Q: The target is a nuclear transport factor 2 family protein from Myxococcota.

Target sequence: MRSYLPSVLALALGLSVLSGCSKTFIPNTDVEDTSDNRRIVKFCEEYRHAVEEKNVGKILGLVSPRYFEDGGNTKDDDDIDYEGLKQFLTGNFAKTEGIRYEIRYRRVTVTPSSRVYIDYTFSASWRIPGVKAEEWKHAVADNRLELVPDGESYKIVAGL

Starting minibinder: MNIYQQIFKYFIENEATAEEMEEYLKERGISLEDYMFYIFFSGMYPPSPKSRESFRELQKKFNQ

In silico complex, binder last:
């Protein structure tokens, strides 16, 4: 073996240090720009848009049947809890004329079991009808969505 | 923990009925509408079948 191996290792270590300082983020997020993270953020954007559209069917289509198991249910209760979520969405959307739902994605974590945690800050604004001119109401908070893989995409298992 | 999260935790820990939740919110000047939207956006889903039943009854009152 050649005596140049220590010099190559030292150079490689130097390059690794420089490379470690140049991480990039998905635009308008605090999430590292990787292909997996872009797919996850894209899925979350589908959810965000469905909320702004007040599209109950689309939101429910993004939810895993296992969402209701994480709430401590057996399979026998899943139909009742699914209908409960549908009533929750339908009722809230019927009480508003519009929703603006902005998300700042803070962190994506993928567990060894492939469960995905998305930590985010939302800024929600909604209009309700009134006797006078409509007024926007506001809420800002941190939340976490939890996803599981579903084919080429994901389903929501917590955080709605 | 903000006020809505504190109230949610209180309702779960005390196994509040829908009527008790509605009265509690009214006493604190919090509209049922604001509360229902906040728990929706905050992903605060009740952890037990009993609490889910109570929140479904609260939702029915809100839908009326």
């Amino acid at each position: 073996m050649r005596s140049y191996l220590p010099s190559v290792l030292a150079l490689a270590l130097g390059l690794s240090v420089l490379s470690g300082c140049s991480k990039t983020f998905i635009p308008n997020t605090d999430v590292e720009d990787t292909s997996d993270n872009r797919r996850i953020v894209k899925f979350c954007e589908e959810y965000r848009h469905a909320v702004e559209e007040k599209n109950v069917g689309k939101i429910l289509g993004l939810v895993s049947p296992r969402y209701f198991e994480d709430g401590g249910n057996t399979k026998d209760d899943d139909d009742i809890d699914y209908e409960g979520l549908k009533q929750f969405l339908t009722g809230n959307f019927a009480k508003t004329e519009g929703i603006r739902y902005e998300i700042r994605y803070r962190r994506v974590t993928v567990t060894p079991s492939s469960r995905v945690y998305i930590d985010y800050t939302f800024s929600a604004s909604w209009r309700i009808p009134g006797v006078k001119a409509e007024e926007w109401k506001h809420a800002v908070a941190d939340n976490r969505l939890e996803l599981v893989p579903d084919g080429e995409s994901y389903k929501i298992v917590a955080g709605l | 923990m903000n006020i809505y999260q504190q109230i949610f935790k209180y309702f779960i820990e005390n196994e509040a009925t829908a009527e008790e939740m509605e009265e509690y919110l009214k006493e604190r000047g919090i509209s049922l509408e604001d509360y229902m939207f906040y728990i929706f956006f905050s992903g605060m889903y009740p952890p037990s079948p009993k609490s889910r039943e109570s929140f479904r009854e609260l939702q029915k009152k809100f839908n009326q």

A: Nothing here comes from an assay; the structures and all effects on binding are a model's predictions.

Q: What does Q6E/F37M do? The binder's Q6 has no steady partner, while F37 lies against the target's N92, K95, T96 and W126.

A: Computed binding goes up sharply, and this variant becomes the template. M37 keeps the target's N92 and W126 and reaches F93 and I99, while the binder's N2 and Y4 join the interface. Flexible methionine may fit this hydrophobic pocket better, though E6, which makes no lasting contact, could also contribute.

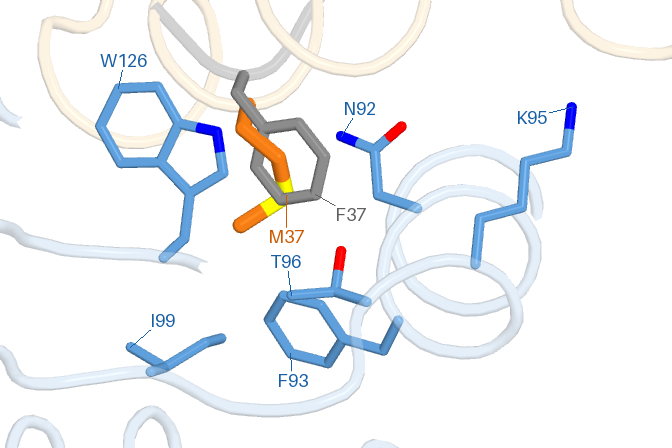
F37M by the target's N92, F93, I99 and W126, with the old side chain gray, the new orange and target residues blue. Here and below, any dashes link polar atoms that lie close in one sampled model; the description keeps to bonds found in a majority of the models.

Q: And Y4D/Q5L/M37W? Y4 rests on the target's W126 and A139, Q5 grazes A141, and M37 occupies that pocket.

A: Computed binding goes down steeply, with no reliable placement of the binder. Tryptophan may be too bulky, and aspartate gives up an aromatic contact, but their effects cannot be separated.

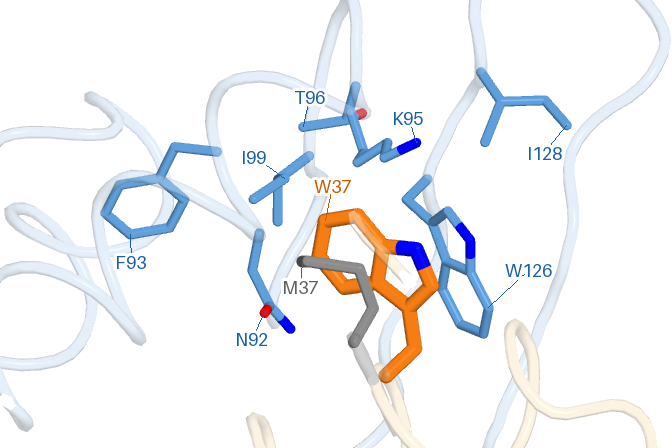
M37W near the target's F93, I99 and W126.

Q: What about N2W/M36S/F40D? N2 hydrogen-bonds to the target's V140 backbone, M36 touches F88 and N92, and F40 nestles among V51, F88, L89 and F93.

A: Down goes computed binding, by a wide margin, and the complex becomes uncertain. Burying aspartate among nonpolar side chains is the likeliest cost.

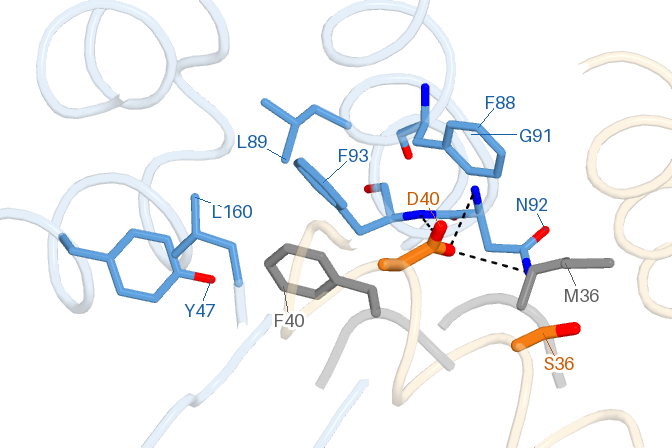
F40D/M36S near the target's F88, L89 and F93.

Q: How does Y35F/Y38H fare? Y35 has no regular partner, and Y38 touches the target's A139.

A: Computed binding goes down. H38 adds the target's W126, but the binder repositions and its N2 and Y4 lose their contacts. Histidine may be too polar for this surface.

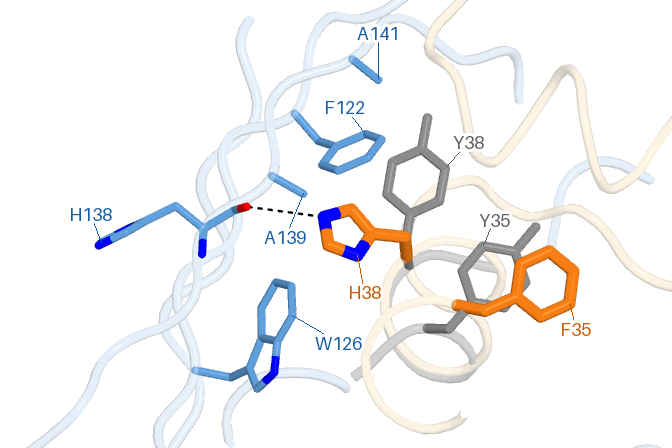
Y38H/Y35F with the target's W126 and A139.

Q: Take D34N/M37E/R56L. D34 hydrogen-bonds to the target's W126 and salt-bridges to K137, M37 lies by F93 and I99, and R56 bonds to the backbone of D77 and D78.

A: The variant takes computed binding far down, leaving no dependable structure. It removes charges that complement the target and puts one in a hydrophobic pocket; either could hurt.

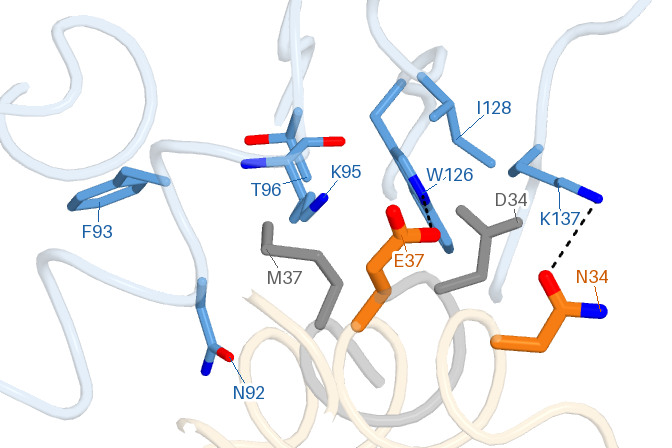
M37E/D34N near the target's F93, W126 and K137.

Q: And E33V/F41K/R56L? E33 pairs with the target's K95, F41 sits among I99, Y101, F122, A124 and W126, and R56 meets D77 and D78.

A: Computed binding goes down heavily, and the model cannot settle on a placement. Lysine in that aromatic pocket is a probable cause, alongside the lost polar contacts.

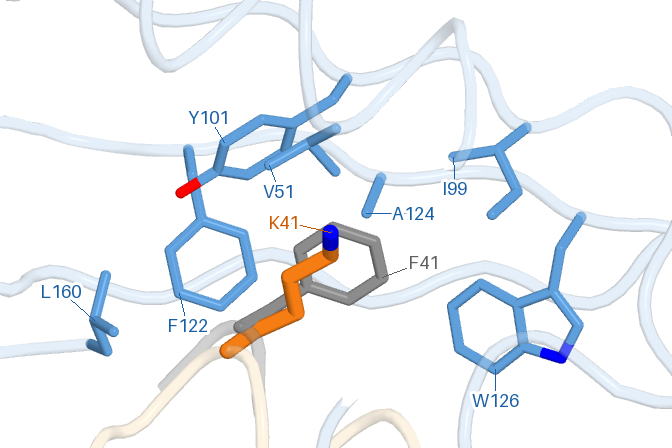
F41K near the target's I99, Y101, F122 and W126.

Q: What if R56F alone replaces the arginine bonded to the target's D77 and D78?

A: That sends computed binding down. F56 lies against the target's G84, Q87 and F88 instead, and the binder moves, detaching its N2 and Y4. The acidic patch seems to prefer a positive hydrogen-bond donor.

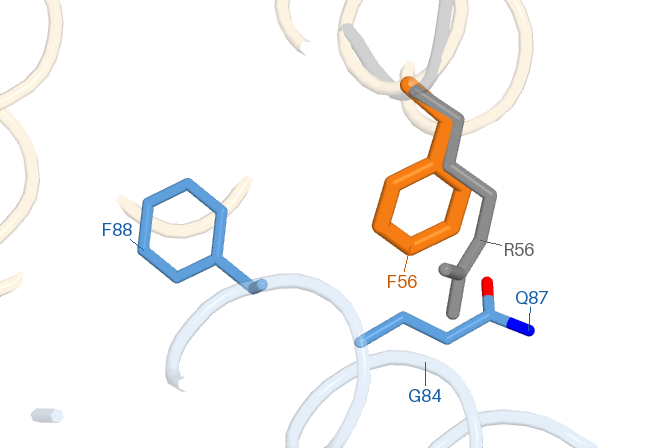
R56F by the target's G84, Q87 and F88, with the old binder overlaid on the new pose.

Q: Does I30V matter? I30 is in a binder loop, with no stable target contact.

A: Computed binding goes up, so V30 enters the template. It makes no steady contact either, and a few contacts elsewhere disappear, so the interface does not explain the gain.

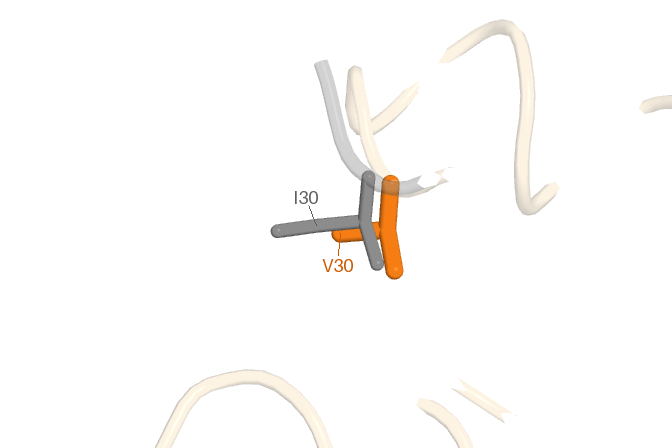
I30V, with no target residue near enough to draw.

Q: What about D34Y/Q59F? D34 meets the target's W126 and K137, and Q59 leans on F88.

A: With this pair, computed binding goes down. Both rings keep those neighbors, and Y34 bonds to the target's H138 backbone, but the hydrogen bond to W126 goes and the binder shifts. Losing the negative charge beside K137 may matter.

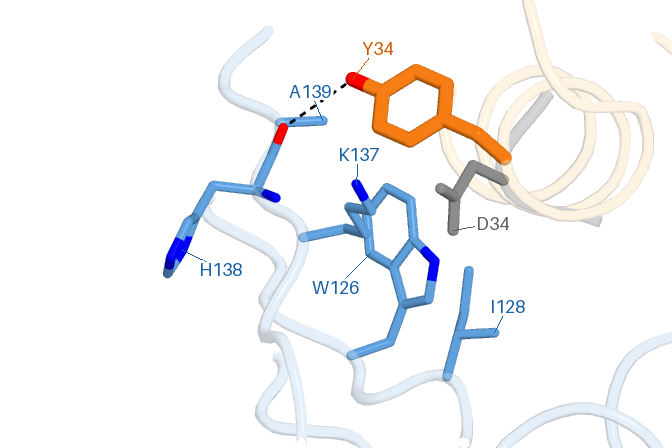
D34Y with the target's W126, K137 and H138.

Q: And Y38F/M44L? Y38 touches the target's A139, while M44, in a loop, has no consistent partner.

A: Computed binding goes up, and both substitutions join the template. F38 spreads across the target's F122, A139 and A141, while L44 stays unengaged. Shedding the hydroxyl plausibly suits this nonpolar patch, although leucine's share is unknown.

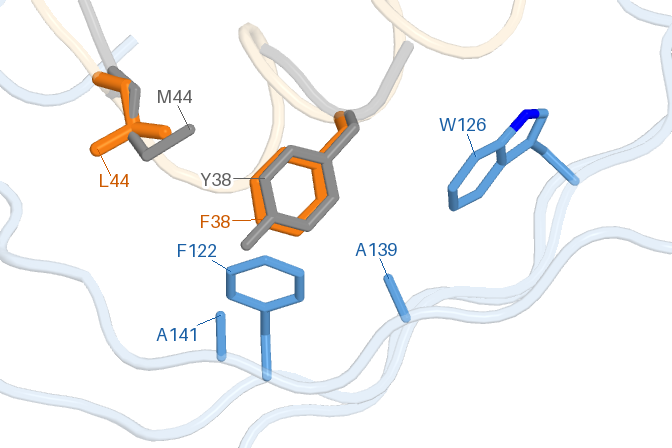
Y38F/M44L with the target's F122, A139 and A141.

Q: What does M37Q do? M37 contacts the target's N92, F93, I99 and W126.

A: It drives computed binding far down. Q37 hydrogen-bonds to the target's W126 and K95 backbone but abandons F93 and I99, and the binder is displaced. Since the side chains are similar in size, the pocket apparently needs hydrophobicity more than hydrogen bonds.

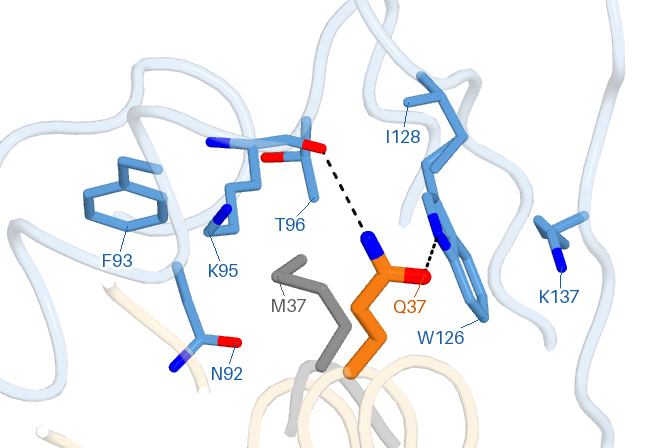
M37Q with the target's F93, K95, T96 and W126.

Q: How about E33D/F38Q? E33 salt-bridges to the target's K95 and touches I128; F38 covers F122, A139 and A141.

A: Computed binding goes down a long way. D33 preserves both contacts, but Q38 turns toward the target's W126 and H138 backbone as the binder resettles. Uncovering the nonpolar patch is the likelier cause.

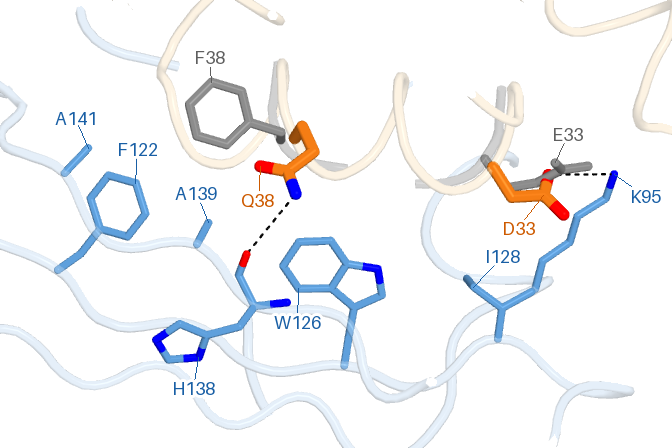
F38Q/E33D with the target's K95, W126, I128 and H138.

Q: And M37Q/F40M? M37 reaches the target's F93 and I99, and F40 sits against V51, F88, L89 and F93.

A: The result is computed binding far below the template's. Q37 again takes polar partners, and M40 touches only the target's N92 and F93 in a changed orientation. M37Q is costly alone, so M40's own effect is unclear.

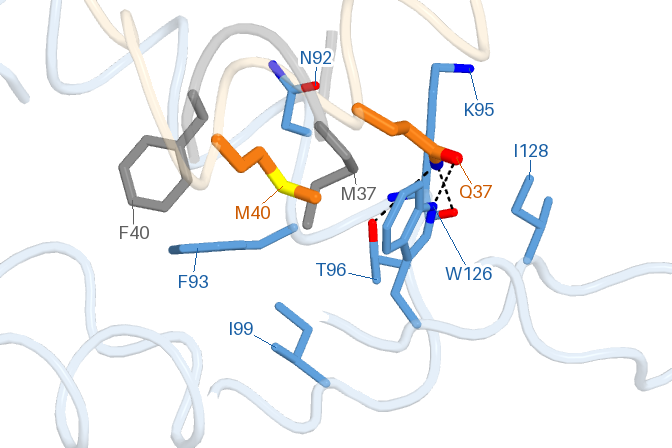
F40M/M37Q with the target's N92, F93, T96 and W126.

Q: What happens with Y4W/L44F? Y4 lies on the target's W126 and A139; L44 has no steady contact.

A: Computed binding goes down markedly. W4 adds the target's K137 and H138, and F44 finds no partner, but the binder's F38 loses F122 and A141. The larger ring at position 4 may crowd F38 off its patch.

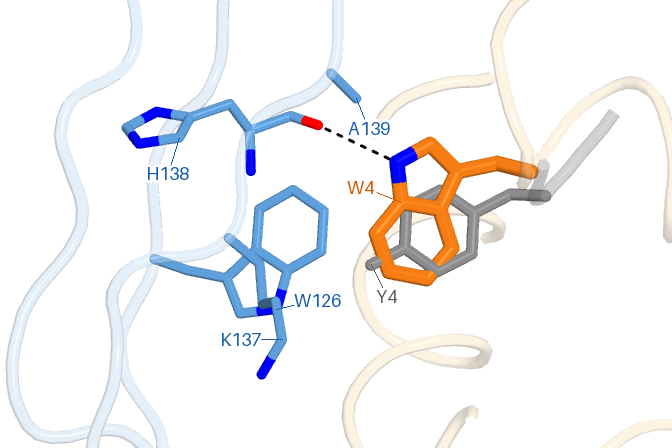
Y4W with the target's W126, K137, H138 and A139.

Q: Consider D34N/F38Q. D34 bonds to the target's W126 and K137, and F38 spans F122, A139 and A141.

A: Here computed binding goes down greatly. The binder shifts, N34 merely brushes its neighbors, and Q38 again swings to the target's W126 and H138. Losing the salt bridge and the nonpolar cover probably both count.

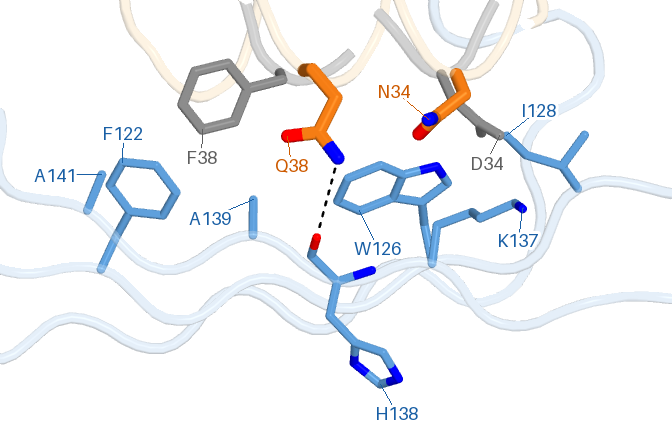
F38Q/D34N with the target's W126, K137 and H138.

Q: And S42N alone? S42 sits against the target's F122.

A: Computed binding goes down sharply. N42 only skims the target's F122, A141 and N143, and the binder moves, losing Y4's contacts and D34's bond to W126. There seems to be room only for a small side chain.

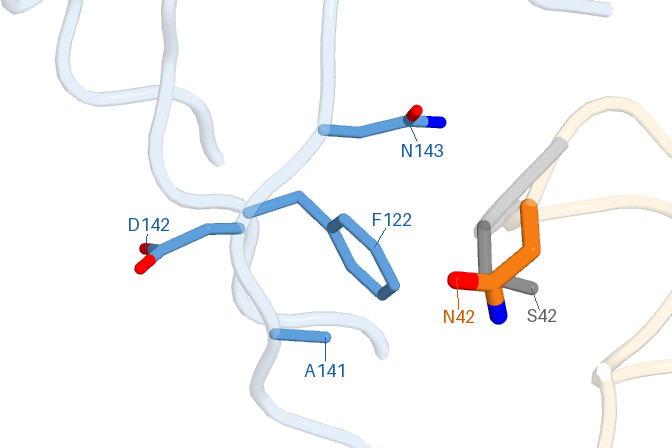
S42N near the target's F122, A141 and N143.

Q: What about Y4F/E33D/F62S? Y4 touches the target's W126 and A139, E33 meets K95 and I128, and F62 lies along G91, N92 and K95.

A: Computed binding goes up, and the template takes all three. F4 and D33 retain the old partners, while D33's backbone and S62 hydrogen-bond to the target's N92. Smaller residues may fit better around N92, but no substitution can be credited alone.

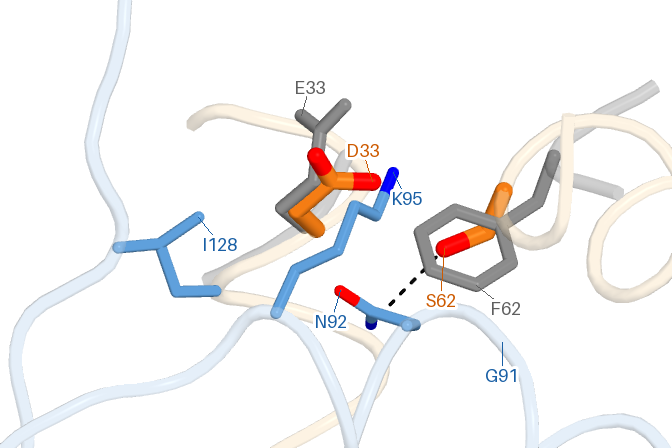
E33D/F62S with the target's G91, N92, K95 and I128.

Q: Which design is best overall?

A: That variant, which carries Y4F/Q6E/I30V/E33D/F37M/Y38F/M44L/F62S. Its computed binding is far above the start's, and its interface is confidently predicted.

Final sequence: MNIFQEIFKYFIENEATAEEMEEYLKERGVSLDDYMMFIFFSGLYPPSPKSRESFRELQKKSNQ

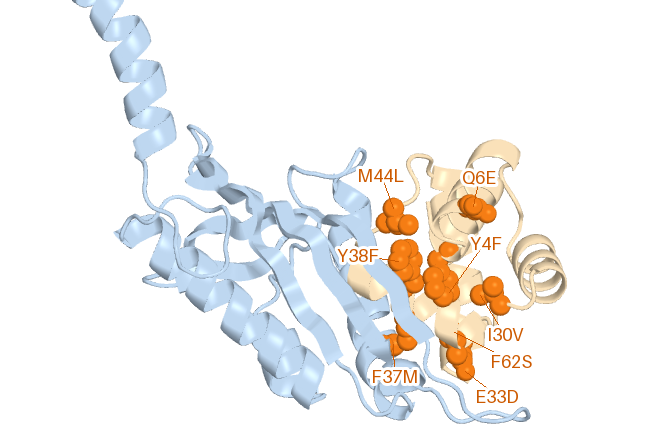
The final complex, target pale blue and binder pale orange, with changed side chains as orange spheres.

Q: What does this target want from a binder?

A: The predictions favor a hydrophobic core on the binder's third helix: flexible M37 by the target's F93 and W126, F38 over F122, A139 and A141, F40 against V51, F88 and L89, and F41 among I99, Y101 and F122. Beside these, they favor a small residue at binder position 42 and a single aromatic ring at position 4.

At the rim, they favor complementary charges: acids at binder positions 33 and 34 near the target's K95 and K137, and arginine at 56 near D77 and D81. Small, polar S62 is compatible with the target's N92.

They disfavor polar or charged core residues, even those that gain hydrogen bonds, and extra bulk at binder position 42 and probably at 4 and 37. Much of this rests on combined substitutions; the evidence is most direct for M37, S42 and R56.